The target is a flavodoxin family protein from Erysipelotrichaceae.

Target sequence: MKYAVLFDSRTGNTAQIADEIRGTLTQERCVGFGLQPLTQPADVVFLGSWCDRGGFSEAMKKIIADIHHQKVALFATCGYGMERAYFQRIEAKLREQAGDNEVVACFVCQGKMPITVRRRYEELLKDEKMKDAARSMIANFDHALSHPDETDLKQAEAFALRVAAAVDPI

Starting nanobody, numbered sequentially along the chain: EVQLVESGGGQVETGGSLRLSCQASGSTGRIKIMAWFRQRPGKEREFVATIRSSDDRPTYGSSVKGRFTISRDNAKSTVYLQMNSLKPEDTAVYYCYATTKSRNSWGQGTQVTVSS

Backbone model:
């Protein structure tokens, strides 16, 4: 099985998942890795980014726009991770953004956010109207600090193997 | 190149147990991951269990967790799947899978049939 792992990572969360995918699969069969166009034929293309407004980043959307009638596997890392239903909504949005490609599998997990995000939430604590929302955002930020964690990496391994089962001929 | 041979399939009643074996030969020292997959009648092939050779740490599919156990015998280059509390839904062809840095390999499969 020839594959590529194309991804947009700003703080390392998505790159950590991309590294686990390639580490699970046959590395010499990887025909592309990083934020780049698909330049070689592949049996499946892994497409990933950080979550931008509940979907792929703009850089990843540009890469996807030039990929057509391709088997793809979608992944993302999101700062919000306090509820399972949120991840399901992200998965639905990623599938929508895949266009005319055949989506084989999808994987979403939480990722850590930069400290500047927490500082913004802390400033919102000063606003009585925003105080409860700010506390919830800070709780989510603190929960995200350990992510992607070992469980997330095991799930990324399982995701890569599900794709192999769907794509790799016996 | 790695060659995989499964054994231990057969017919068993609901609630029974089977132990599958997968023996690897060839360039077995380069194996990164050994895994079991299955294909149920009319279904796509699905992940069952994996074991990574670097740390022997297992991962299971949700439908088999708590009932199936993957293990490895390095001296014999063999991976086992202990299947307990078998259900009719476990009826499938079970495939051994191995990944090296340069190649992936499939076994030919072994039939498991769980009767009512």

Every structure and binding outcome here is predicted from a model of the interface, and none is measured.

The first trial is Thr99Asp, in the binder's CDR3, where the threonine rests against target Leu25 and Thr26. The binder ends up with far worse predicted binding. No reliable pose emerges, probably because a carboxylate is costly to bury beside a leucine with no positive partner.

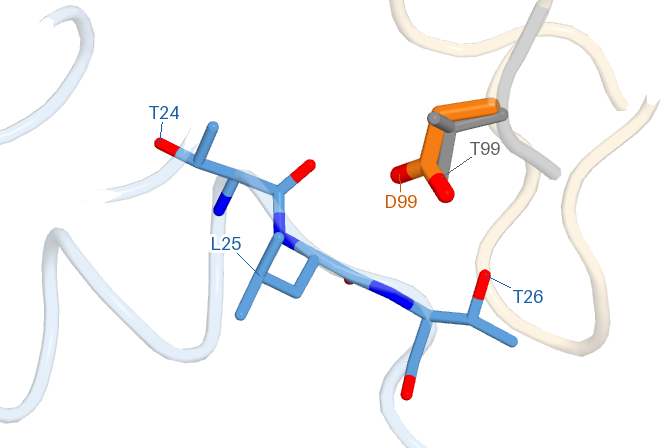
Thr99Asp laid onto the earlier pose, with the old side chain gray, the new one orange, and target Thr24, Leu25 and Thr26 blue. Dashes in these pictures mark polar contacts in a single prediction; only those that persist from model to model count as bonds in the text.

Next comes Lys101Ser + Asn104Ala, also in CDR3. Lys101 pairs its backbone with that of target Gln27 and Glu28, while Asn104 hydrogen-bonds to target Asp168. Computed binding is essentially unaltered, and the starting design remains the incumbent. Ser101 keeps the pairing, which evidently does not require lysine. Ala104 only grazes target Thr26 and Asp168, and binder Arg103 loses its backbone hydrogen bond to Thr26.

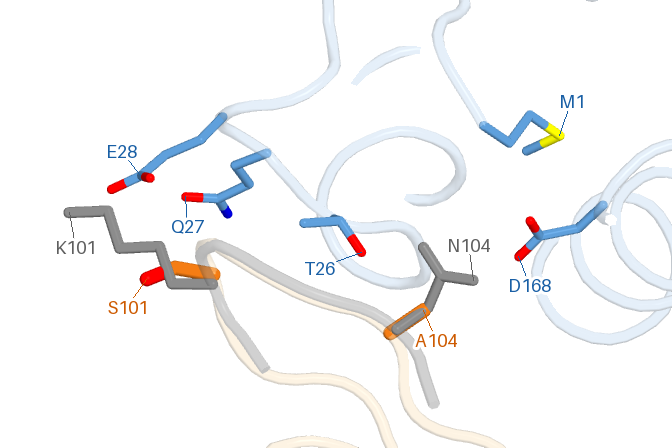
Lys101Ser + Asn104Ala, with target Thr26, Gln27, Glu28 and Asp168.

Thr50Ile alters a CDR2 residue lying against target Leu161. The variant is predicted to be a severely compromised binder. It has no dependable pose; although isoleucine looks a natural partner for leucine, the extra bulk may not fit, or the hydroxyl may be needed.

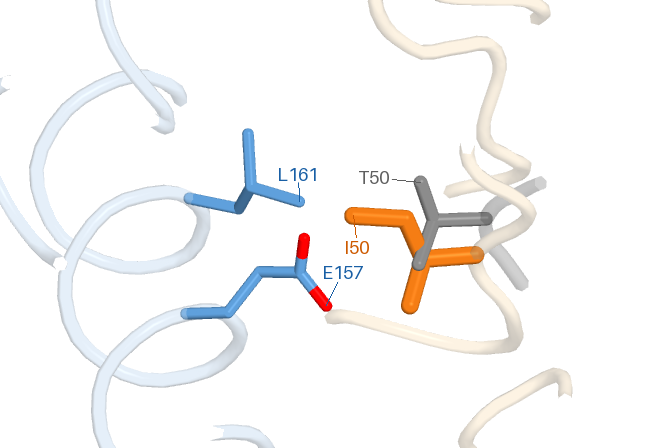
Thr50Ile, with target Glu157 and Leu161.

Tyr97Lys replaces a CDR3 ring that just brushes target Leu161, Ala164 and Asp168. In the prediction it falls far short of the incumbent. The complex cannot be placed with confidence, so the tyrosine seems to matter more than its light contacts imply.

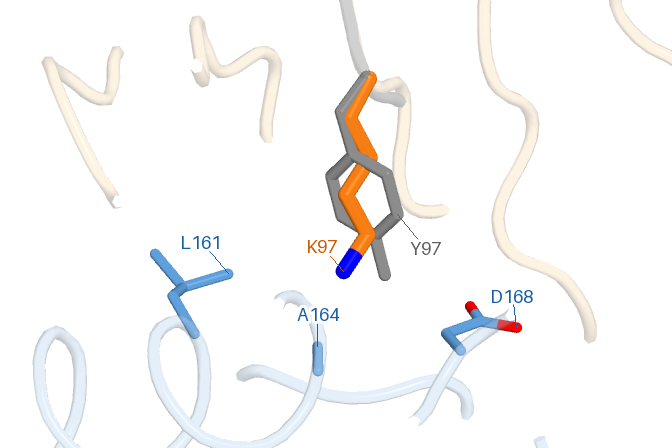
Tyr97Lys laid onto the earlier pose, with target Leu161, Ala164 and Asp168.

Tyr97Gln puts a neutral amide at the same lightly touching position. Here the binder is expected to bind far worse. Again no pose is convincing, so charge alone cannot explain the lysine result. Both substitutions remove the ring, which may cover the hydrophobic patch or support CDR3.

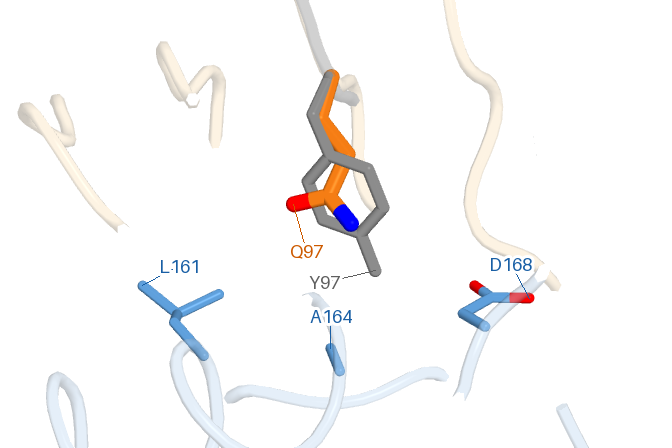
Tyr97Gln laid onto the earlier pose, with target Leu161, Ala164 and Asp168.

Lys101Arg + Asn104Gly revisits the backbone pairing with target Gln27 and Glu28 and the hydrogen bond to Asp168. Computed binding is weaker. There is no trustworthy pose to inspect; glycine could loosen the loop or arginine could fit poorly, and this trial cannot separate the two.

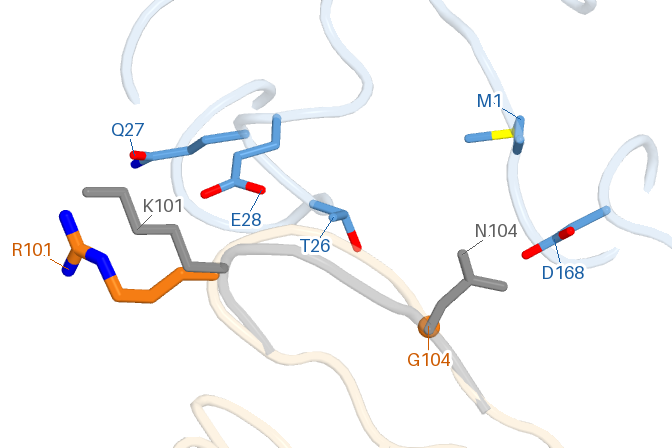
Lys101Arg + Asn104Gly laid onto the earlier pose, with target Thr26, Gln27, Glu28 and Asp168.

Lys101Leu changes only the residue paired with target Gln27 and Glu28. This variant is modelled as a much poorer binder, without a settled pose. Backbone contacts do not explain that, but since serine was tolerated alongside Ala104, a greasy side chain may suit these polar surroundings badly.

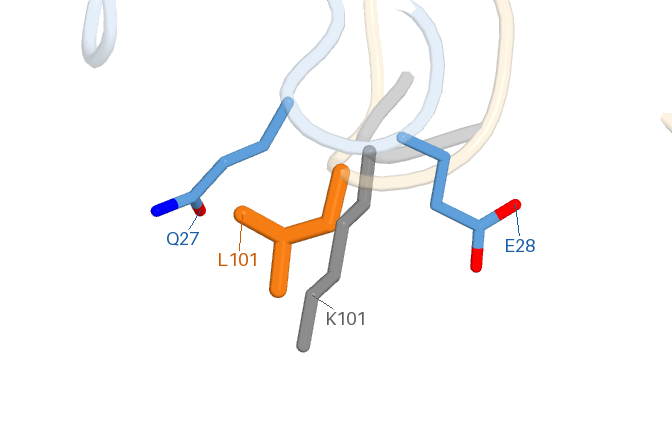
Lys101Leu, with target Gln27 and Glu28.

Asp56Gly + Pro58Leu lies in CDR2, where Asp56 has no consistent target contact and Pro58 skims target Lys154. The pair is predicted to outperform the incumbent by a wide margin and is carried forward. Gly56 still makes no lasting contact, but the Leu58 backbone hydrogen-bonds to Lys154. Binder Arg57 gains salt bridges to target Glu20 and Glu157, while binder Arg52 gives up its bridge to Glu157. Binder Thr99 also gains a hydrogen bond to the backbone of target Thr24. Removing a proline and a negative charge plausibly lets the loop settle against these acidic helices, though neither substitution can be credited alone.

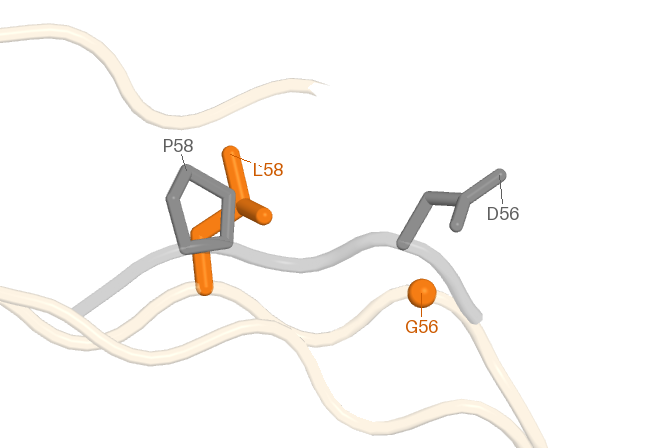
Asp56Gly + Pro58Leu, with no target residue close enough to draw.

Arg52Ser removes a CDR2 arginine that still bridges to target Glu20. The binder comes out far worse in predicted binding. It adopts a different pose, with Ser52 hydrogen-bonded to target Arg162, suggesting that the salt bridge helps set the nanobody's orientation.

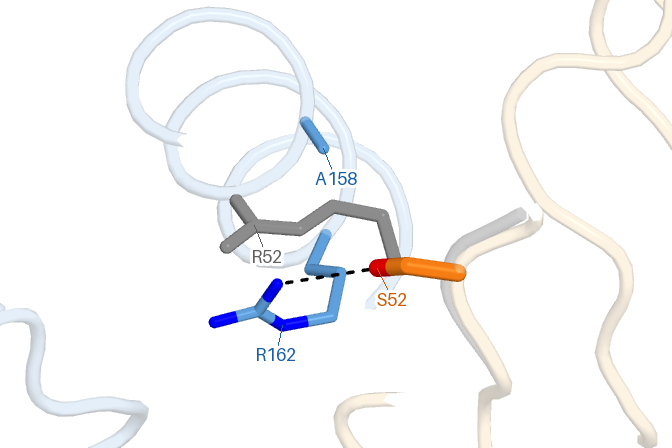
Arg52Ser, with the old binder laid onto the new pose beside target Ala158 and Arg162.

Arg52Ala + Arg57Lys changes that same arginine together with Arg57, which bridges to target Glu20, Glu150 and Glu157 and leans on Lys154. The calculation gives much weaker binding. No clear pose survives, which fits a need for Arg52, although the lysine may contribute.

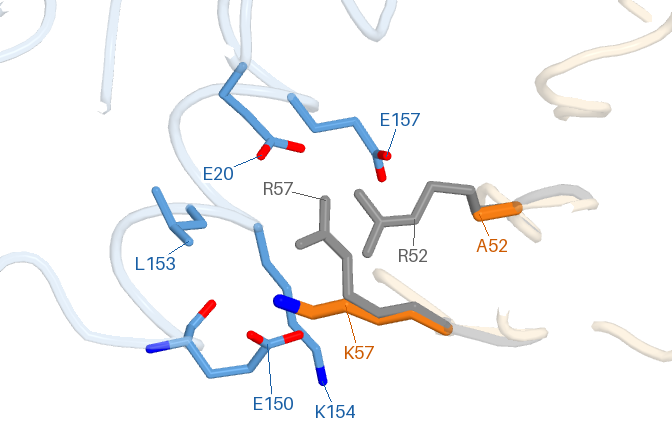
Arg52Ala + Arg57Lys laid onto the earlier pose, with target Glu20, Glu150, Lys154 and Glu157.

Thr99Ile replaces the CDR3 threonine now hydrogen-bonded to the backbone of target Thr24. The variant behaves as an improved binder in the model and becomes the incumbent. Ile99 nestles against target Leu25 and Leu161. Elsewhere, binder Ile33 reaches Leu161 and the backbone of binder Ser102 bonds to target Arg29, while the losses include the bridge from binder Arg57 to target Glu150. Given the aspartate result, this site appears to reward nonpolar packing over polar contact.

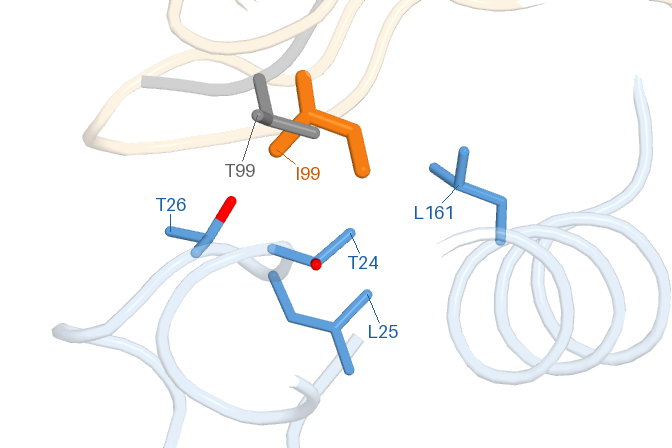
Thr99Ile, with target Thr24, Leu25, Thr26 and Leu161.

Asn104Ala now comes alone, removing an amide that hydrogen-bonds to target Thr26 and Asp168. It is predicted to beat the incumbent and is kept. Ala104 hardly meets either residue, but binder Lys32 gains a hydrogen bond and packing with target Gln27. Binder Phe47 regains contact with target Leu161 as binder Ile99 loses it. The smaller side chain may let the interface seat better. The earlier neutral result could reflect either the accompanying Ser101 or the different background.

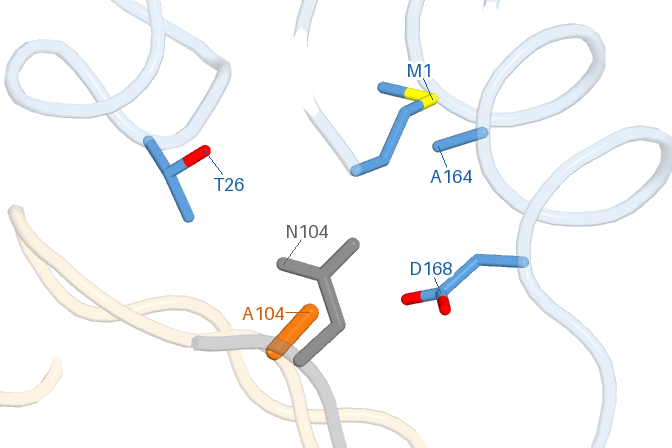
Asn104Ala, with target Met1, Thr26, Ala164 and Asp168.

Ile99Met + Thr100Ile changes neighbours in CDR3: Ile99 sits against target Leu25 and Thr26, which Thr100 only brushes. The binder ends up binding far worse in the prediction. Both new side chains make only glancing contact, and binder Lys32 loses its hold on target Leu25 and Gln27. A new salt bridge from binder Lys101 to target Glu28 does not compensate. Flexible methionine may fill the site less well than branched isoleucine, but Ile100 could also be responsible.

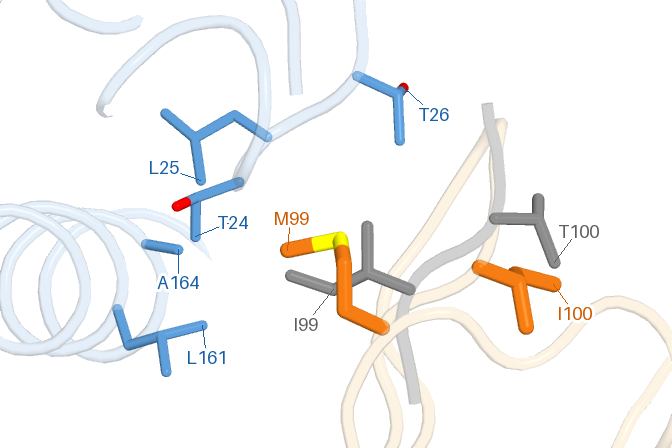
Ile99Met + Thr100Ile, with target Thr24, Leu25, Thr26, Leu161 and Ala164.

Arg52Asp + Lys101Tyr alters both the salt-bridge partner of target Glu20 and the lysine running alongside target Gln27 and Glu28. Computed binding is far weaker, with no credible pose. Aspartate would probably repel Glu20, and tyrosine may share leucine's difficulty at position 101; either could account for the result.

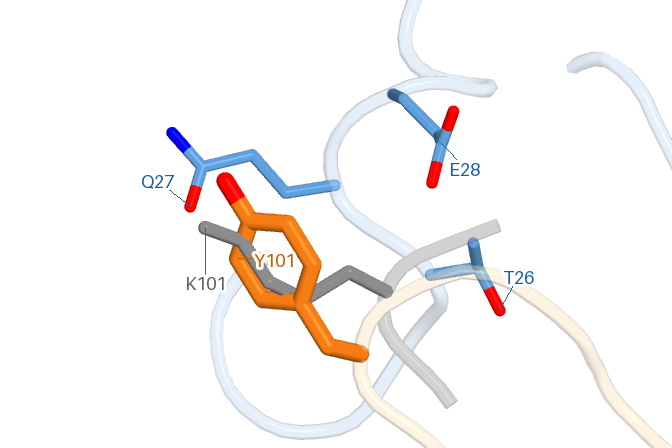
Lys101Tyr, with target Thr26, Gln27 and Glu28.

Arg57Lys on its own exchanges the side chain that bridges to target Glu20 and Glu157 and lies along Lys154. The variant is predicted to be a badly weakened binder. Lys57 keeps the packing but bridges to target Glu150 instead, and binder Ile33 slips off target Leu161. Positive charge alone seems insufficient, probably because arginine's broad guanidinium can span Glu20 and Glu157 as a single amine cannot.

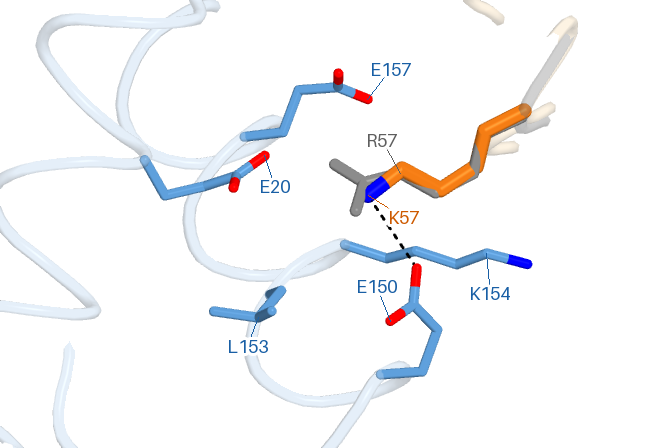
Arg57Lys, with target Glu20, Glu150, Lys154 and Glu157.

The best design is therefore Asp56Gly + Pro58Leu + Thr99Ile + Asn104Ala, with a confidently modelled interface and far better predicted binding than the start.

Final sequence: EVQLVESGGGQVETGGSLRLSCQASGSTGRIKIMAWFRQRPGKEREFVATIRSSDGRLTYGSSVKGRFTISRDNAKSTVYLQMNSLKPEDTAVYYCYAITKSRASWGQGTQVTVSS

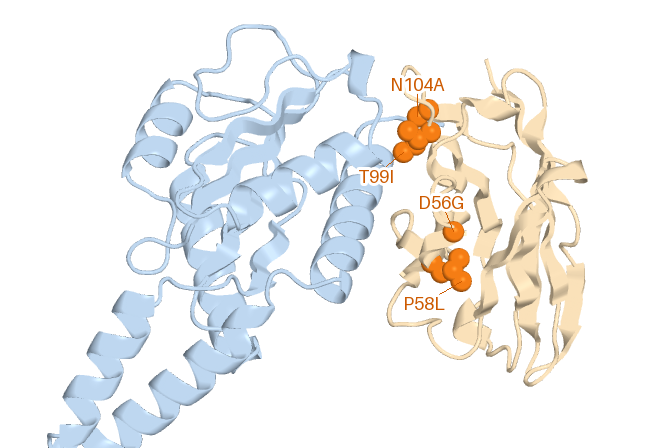
The final complex, with the target pale blue, the binder pale orange and the substituted side chains as orange spheres.

The predictions favor a binder that covers target Leu161 and Ala165 with hydrophobic side chains, here Ile33, Phe37, Phe47 and Tyr97, with a compact threonine at 50. Binder Arg45, Tyr95 and Trp106 extend that surface to target Ile170, though they are untested. Target Glu20 and Glu157 are best met by arginines at binder positions 52 and 57, in a loop carrying Gly56 and Leu58 together. Along target Leu25 to Arg29, where binder Lys32 and the CDR3 backbone supply hydrogen bonds, the models prefer isoleucine at binder position 99, lysine or possibly serine at 101, and alanine at 104. They disfavor aspartate at 99, isoleucine at 50, leucine at 101, trading the ring at 97 for a flexible polar chain, and replacing either arginine, even with lysine at 57.